# Interface chemistry of a minibinder against a hexapeptide transferase

The target was Transferase hexapeptide (Six repeat-containing protein) from Desulfopila aestuarii.

Target sequence: MADVEVRGAVIGLRSVIGAGTTINDSVLMGNDYYGTENNDGKRIPPGIGRNCHIEKAIIDKNVSIGDNCYVSPEGKTDGDFSLFCIRDGVIVIPKGTIIAAGTTL

Starting minibinder: QKKKNIMLRLFRAFIDANPKDDKLEEVKEFLKMAKAQLKKYQKKYPDDKKLKDFDPDKVKVDDDKQIEKLFEVLSYAMKSKGGSAFFLQN

In silico complex, binder last:
């Protein structure tokens, strides 16, 4: 029963990572709070959900990533996207970004 | 090819992705994390010569060679000491 697998990563303060998630070659900048942001009456706490795969990424502060997300620069070229950018084959997700569950970036 | 310093690559990508107006503060924050991580390795492995001969506190934000050296030493530590993440917890 593997809860979380991390390789080659730096994990910042107050990071929350759901069970079944793998994180490789990445930096999580951490969170300033556990968050109960009431953006529209729903709670979307900062942190990474369950069963995600994250690699070659910088997850800036207070980012929320839902369950079952896939975050990898594989198959993409550098550029600007609506919720993130890719620089030198690295995904950079800006502060406070919310990634809905089931998203493949 | 795949032997490139992944932490330095991440750092450069982070810098390149940030707006010019906030770039200095973002660089300082990223460097602060990198320095803290390396210090944890230095505390845990005090007899490692490559670790103990480097002072992360002397790395200046405007000195590219010092910054590159910081990530070189950090990458060495991450590869040689088991590769797992260190959680920066209080």
């Amino acid at each position: 029963m593997a809860d979380v697998e991390v390789r080659g990563a730096v994990i910042g303060l107050r990071s929350v990572i759901g069970a079944g998630t793998t994180i490789n070659d990445s930096v999580l900048m951490g969170n300033d709070y556990y968050g109960t942001e009431n953006n529209d009456g729903k709670r979307i706490p900062p942190g990474i959900g369950r069963n995600c795969h994250i690699e070659k990424a910088i997850i800036d502060k207070n980012v929320s990533i839902g369950d079952n997300c896939y975050v990898s620069p594989e198959g993409k070229t550098d550029g600007d996207f609506s919720l993130f950018c890719i620089r030198d084959g690295v995904i950079v997700i800006p502060k406070g970004t919310i990634i809905a569950a089931g998203t493949t970036l | 090819q795949k032997k490139k310093n992944i932490m330095l690559r991440l750092f450069r990508a982070f810098i390149d992705a940030n707006p010019k107006d906030d770039k200095l503060e973002e660089v300082k924050e990223f460097l602060k994390m990198a320095k803290a991580q390396l210090k944890k390795y230095q505390k845990k492995y005090p007899d490692d010569k490559k670790l103990k001969d480097f002072d992360p506190d002397k790395v200046k934000v405007d000195d590219d060679k010092q910054i590159e050296k910081l990530f070189e030493v950090l990458s060495y530590a991450m590869k040689s000491k088991g590769g797992s993440a260190f959680f920066l917890q209080n």

All structures and binding effects described here were predicted by computation, not measured.

## The C-terminal loop and helix 1

The first mutant, F87N with Q89N, was expected to enhance affinity. Neither binder loop position had touched the target consistently. Now Asn87 grazed target Ile11, while Asn89 lay against target Leu13 and hydrogen-bonded to the backbone of target Arg14. The short amides may have helped anchor the loop, though their effects were not separated. This mutant became the parent, the base for further substitutions.

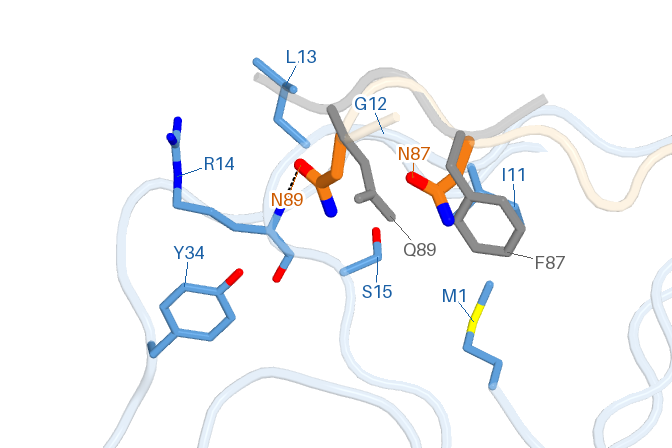
F87N and Q89N near target Ile11, Leu13 and Arg14, with old side chains gray, new ones orange and target residues blue. Only one of the repeated predictions is pictured each time, with dashes for its possible hydrogen bonds; the text follows the consensus of the predictions, so the two can differ.

Combining D16P with F86A reduced predicted affinity. In helix 1, binder Asp16 lost its packing and salt bridge with target Arg87, and loop position 86 stopped brushing target Ile11. Binder Ala17 and Asn89 also lost their contacts. Proline removes the charge and can distort a helix, but F86A may have contributed too. The parent was kept.

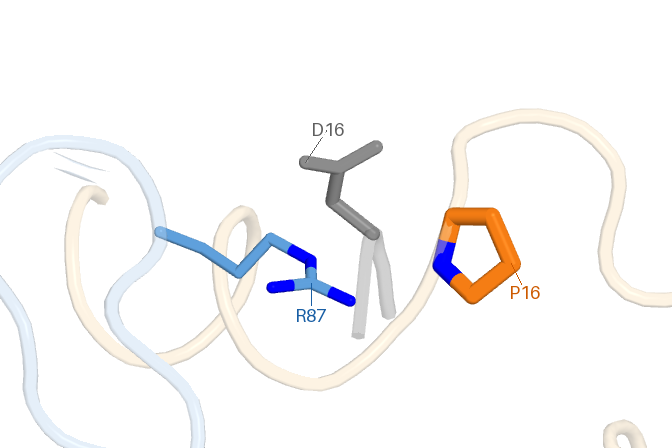
D16P beside target Arg87.

A13P with A17G was expected to reduce affinity greatly and was discarded. In the parent's helix 1, Ala13 rested against target Arg87 and Val90, and Ala17 against target Val92. The mutant could not be placed reliably on the target. Both proline and glycine disfavor helices, so the pair plausibly disrupted this binding surface.

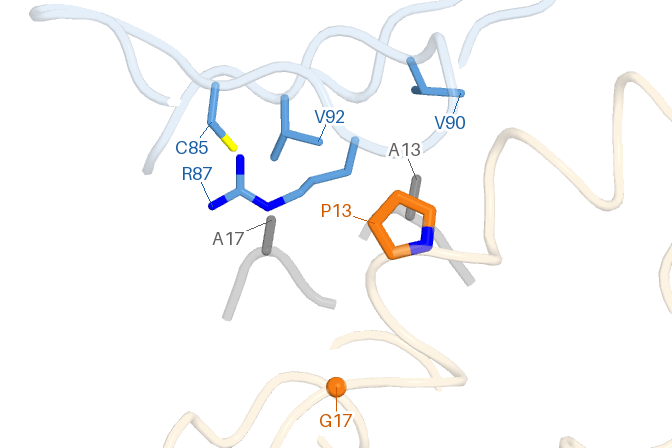
A13P and A17G near target Arg87, Val90 and Val92.

## Helices facing the target's strands

Q37E with M78V left predicted affinity about the same, and the parent stayed. In binder helix 2, Glu37 met target Val10 as the similarly shaped glutamine had. In helix 4, the shorter Val78 kept target Gly8 but no longer reached target Ala9. Binder Asn89 also lost its contacts, with no evident net cost.

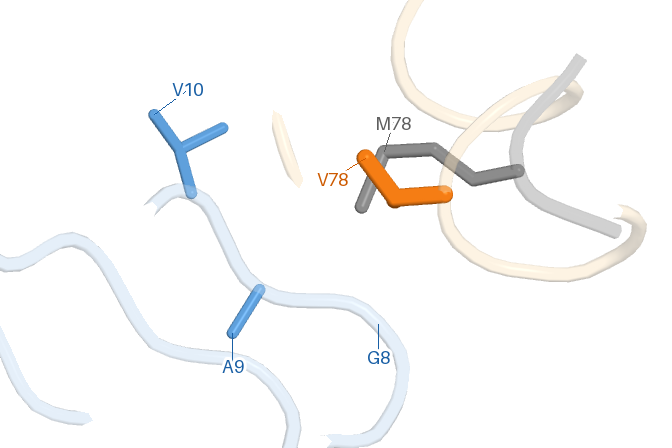
M78V near target Gly8, Ala9 and Val10.

A large reduction in affinity was expected for A13E with L88F, so neither was retained. Binder Ala13 had sat against target Arg87 and Val90, while loop residue Leu88 touched target Gly12 and shared a backbone hydrogen bond with target Ile11. The mutant's binding arrangement was uncertain, leaving crowding by either larger side chain only a possibility.

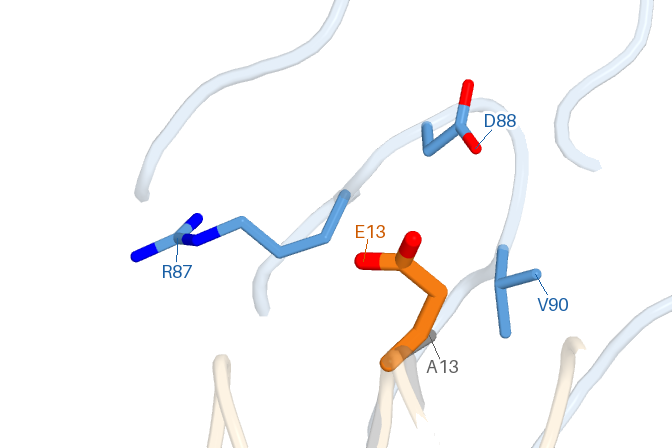
A13E near target Arg87, Asp88 and Val90.

M33V alone was expected to enhance affinity and joined the parent. In binder helix 2, valine touched target Val10 and Met29, just as methionine had. A compact, less flexible side chain may suit this hydrophobic patch better. Elsewhere, binder Arg9 gained contact with target Val90, while binder Glu26 lost both a potential repulsion from target Asp60 and a salt bridge with target Lys95.

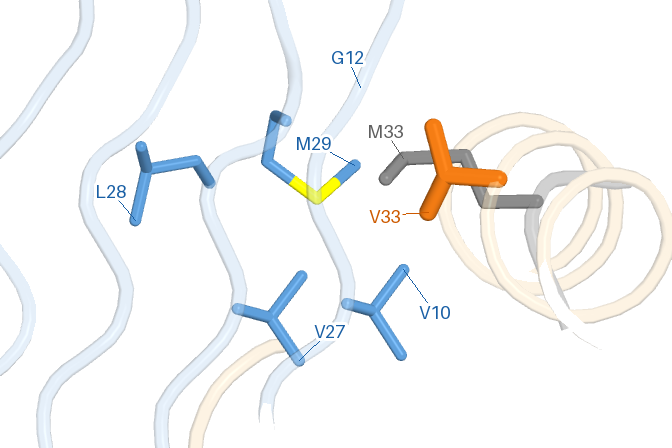
M33V among target Val10, Val27 and Met29.

Adding I6M and E26K enhanced predicted affinity, and both were carried forward. In binder helix 1, Met6 kept isoleucine's contact with target Asp25 and also reached target Lys56. In helix 2, where Glu26 no longer had a stable partner, Lys26 formed a salt bridge with target Asp60, although it approached the positive target Lys95. The gain could have come from packing, charge pairing or both.

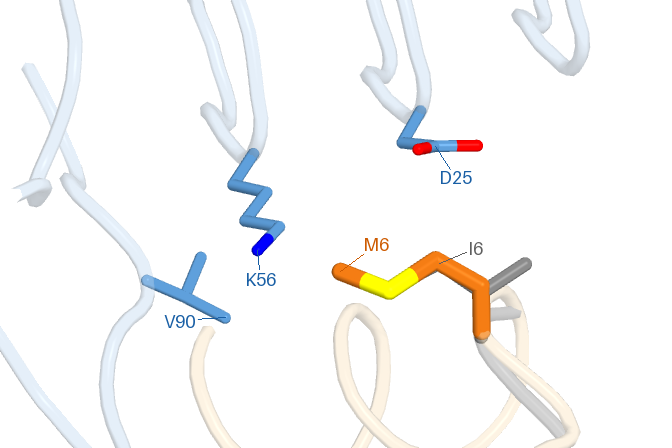
I6M near target Asp25, Lys56 and Val90.

No appreciable change in affinity was expected from A34T with F86L, and neither was adopted. Binder position 34, in helix 2, still only skimmed target Val10. In the loop, Leu86 lost the contacts Phe86 had made with target Val4 and Ile17, and binder Lys26 lost its salt bridge. These interactions therefore seemed dispensable here.

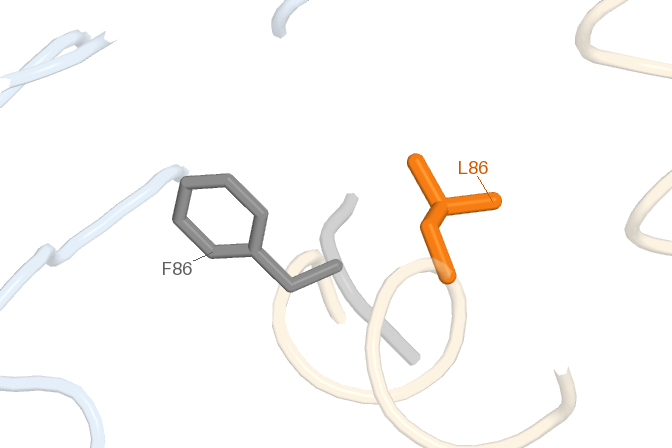
F86L, with the old binder overlaid on the new pose and no target residue close enough to draw.

L10W with V33W was expected to reduce affinity sharply and was dropped. In binder helix 1, Leu10 had nestled among target Ser26, Lys56, Ile58 and Val90. Both tryptophans reached target Val27 and made hydrogen bonds to the target backbone, Trp10 at Ala57 and Trp33 at Met29. However, binder Met6, Met7 and Lys26 lost interactions, suggesting that the bulky rings disturbed the surrounding fit.

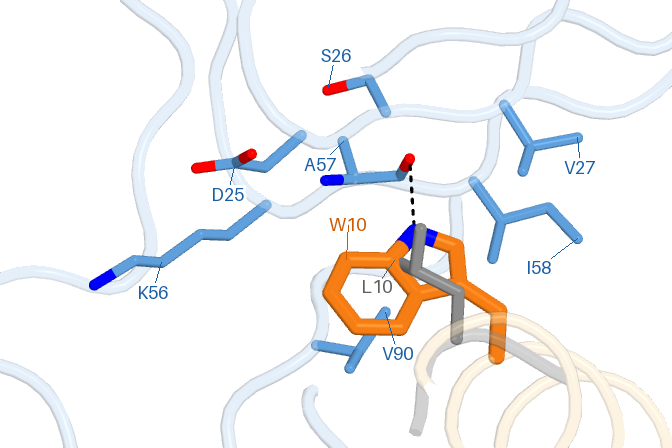
L10W among target Val27, Lys56, Ala57, Ile58 and Val90.

## The periphery of helices 2 and 4

Predicted affinity was essentially unchanged by D64E, which was not kept. This binder position in helix 4 made no lasting target contact with either side chain, and the substitution preserved its negative charge.

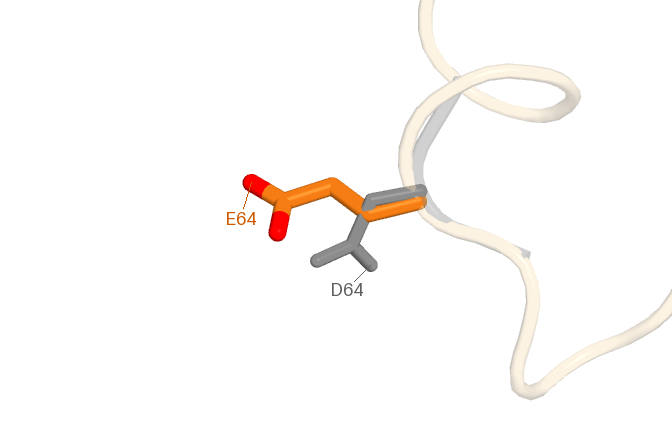
D64E, with no target residue close enough to draw.

A36L with K40L was also expected to be neutral for affinity, so the parent stood. In binder helix 2, Leu36 reached target Leu13, which alanine had not, while position 40 remained out of contact. The added hydrophobic contact was perhaps too peripheral to matter.

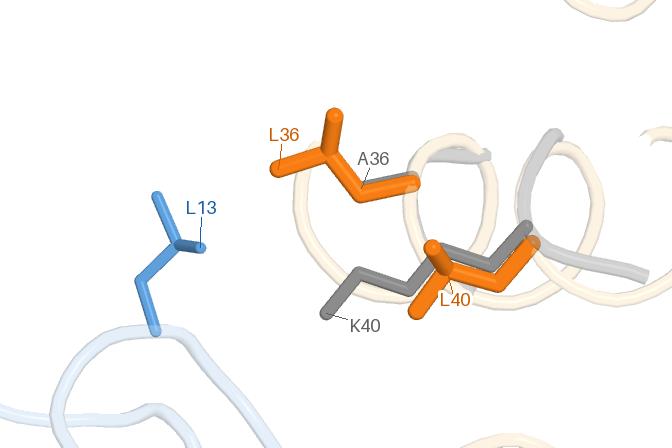
A36L and K40L with target Leu13.

## The target-facing sides of helices 1 and 2

M7D with F14M brought a large reduction in predicted affinity and was rejected. In binder helix 1, Met7 had covered target Val10 and Val27, whereas Asp7 only brushed target Gly8 and Val10. Binder Phe14 had spanned target Met29, Ile58 and Asp60, of which Met14 retained just Ile58. Placing a charge beside valines and removing a broad aromatic ring were both plausible costs.

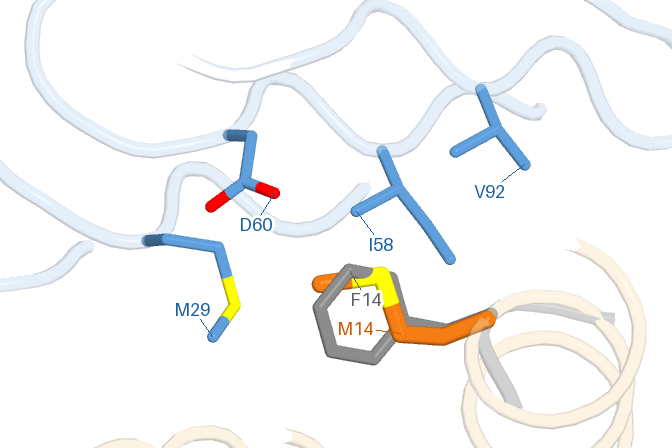
F14M near target Met29, Ile58 and Asp60.

On its own, A13E was expected to reduce affinity, so alanine stayed. Binder Glu13 preserved the contacts with target Arg87 and Val90 but also pressed against the negatively charged target Asp88. Repulsion and extra bulk probably outweighed any attraction to the arginine.

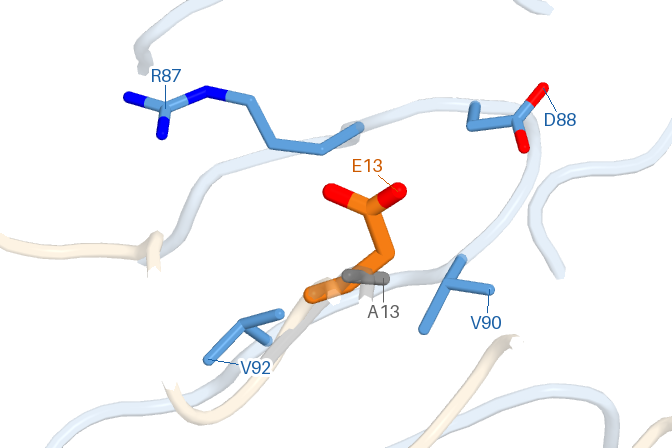
A13E beside target Arg87, Asp88 and Val90.

A34T alone made little difference to expected affinity and was left out. Like alanine, binder Thr34 touched target Val10 only lightly. The salt bridge from binder Lys26 to target Asp60 disappeared again, while binder Arg9 gained contact with target Val90, further suggesting that the bridge was not essential.

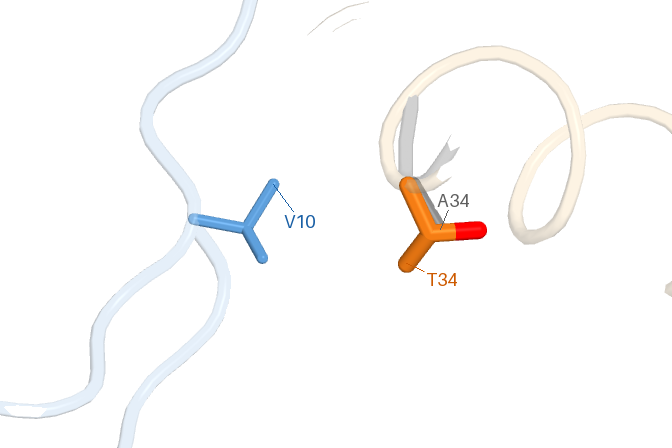
A34T beside target Val10.

The mutant carrying F14Y and A36L was predicted to bind about as well as the parent and did not replace it. Binder Tyr14 preserved the ring's packing against target Met29, Ile58 and Asp60 and added a hydrogen bond to that aspartate. Binder Leu36 again met target Leu13. Meanwhile, binder Lys26 lost its bridge to target Asp60, so one polar interaction may simply have replaced another.

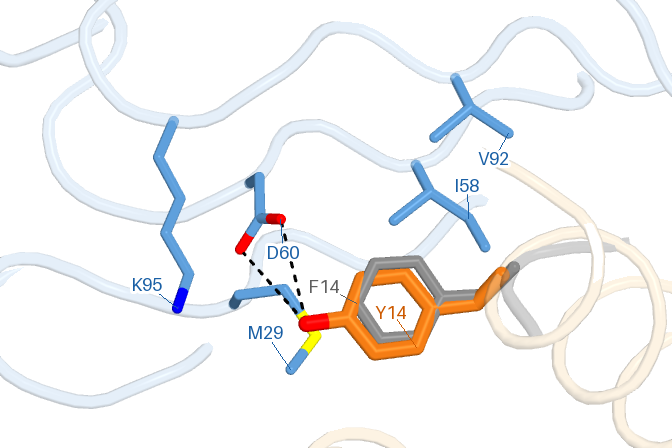
F14Y near target Met29, Ile58 and Asp60.

Affinity was expected to fall steeply with A34F and S75L, and both were discarded. Where alanine had merely grazed target Val10, binder Phe34 lay against target Val10 and Val27, and binder Met7 lost those same partners. Position 75 in helix 4 stayed clear of the target. The ring may have displaced Met7, although an effect of Leu75 on the binder's fold could not be excluded.

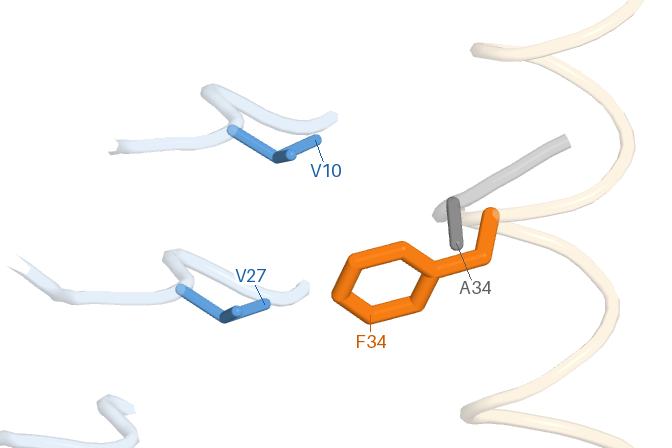
A34F beside target Val10 and Val27.

V33M with I67V was expected to reduce affinity, and the parent was retained. The restored binder Met33 touched target Val27 as well as Val10 and Met29, but binder Glu29 lost its salt bridge to target Lys95. Position 67 in helix 4 had no stable target contact before or after. Despite the accompanying substitution, the result agreed with the earlier preference for valine at position 33.

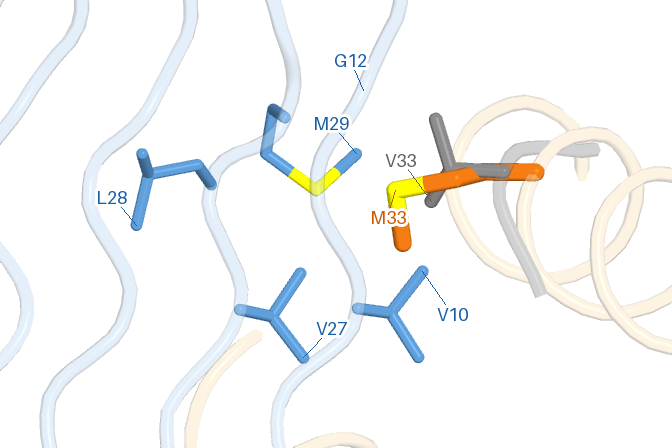
V33M among target Val10, Val27 and Met29.

Pairing L10M with Q37K reduced expected affinity, so neither was kept. Binder Met10 spread onto target Asp25, Val27 and Ala57 but left target Lys56. Binder Lys37 still touched target Val10, yet lacked the hydrogen bonds Gln37 had made to the backbone of target Ala9 and Ile11. An amide can both donate and accept hydrogen bonds, whereas lysine's side chain only donates, which may explain part of the loss.

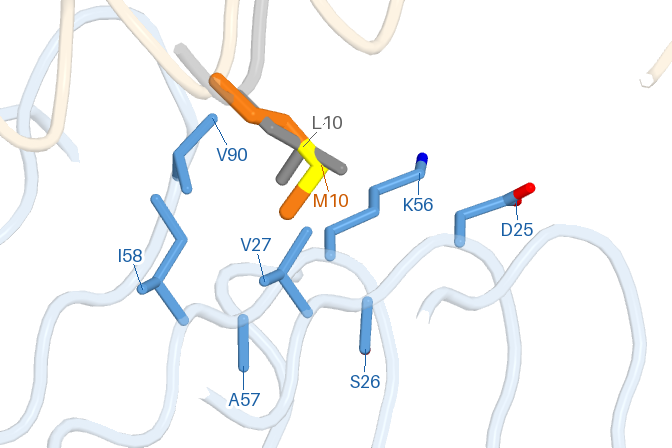
L10M among target Asp25, Ser26, Val27, Ile58 and Val90.

## The interface as a whole

The best design carried I6M, E26K, M33V, F87N and Q89N. It was expected to bind far more strongly than the starting design, and its interface was modelled with confidence.

Final sequence: QKKKNMMLRLFRAFIDANPKDDKLEKVKEFLKVAKAQLKKYQKKYPDDKKLKDFDPDKVKVDDDKQIEKLFEVLSYAMKSKGGSAFNLNN

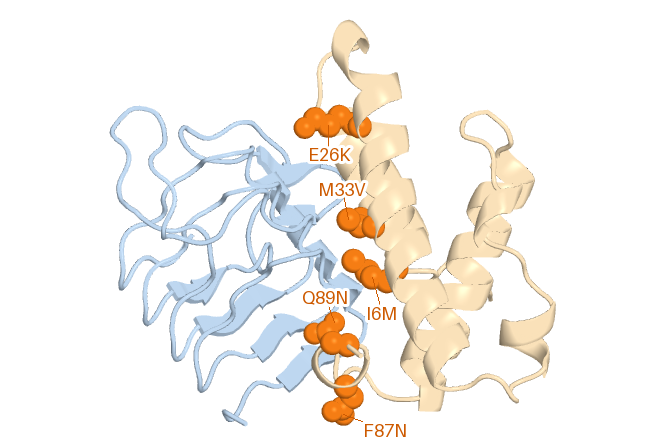
The final complex, with the target pale blue, the binder pale orange and side chains that differ from the start as orange spheres.

The predictions favored closely fitted hydrophobic side chains on binder helices 1 and 2, covering target Val10, Val27, Met29, Ile58 and Val90. That meant methionine at 7, leucine at 10, alanine at 13 and 17, an aromatic ring at 14 and compact valine at 33. Around them, binder Arg9 and Asp16 paired with target Asp88 and Arg87, respectively, and binder Gln37 bonded to the target backbone. Binder Met6 and Lys26 were favored as a pair, as were Asn87 and Asn89, although the asparagines held no steady contacts in the final complex. The preferences at 13 and 33 had the most direct support, from single substitutions.

The predictions disfavored glutamate at binder position 13, along with combinations that put proline or glycine in helix 1, aspartate at 7, lysine at 37, or large aromatic rings at 10, 33 or 34. Extra contacts alone did not ensure higher predicted affinity, particularly when they came at the expense of neighboring side chains.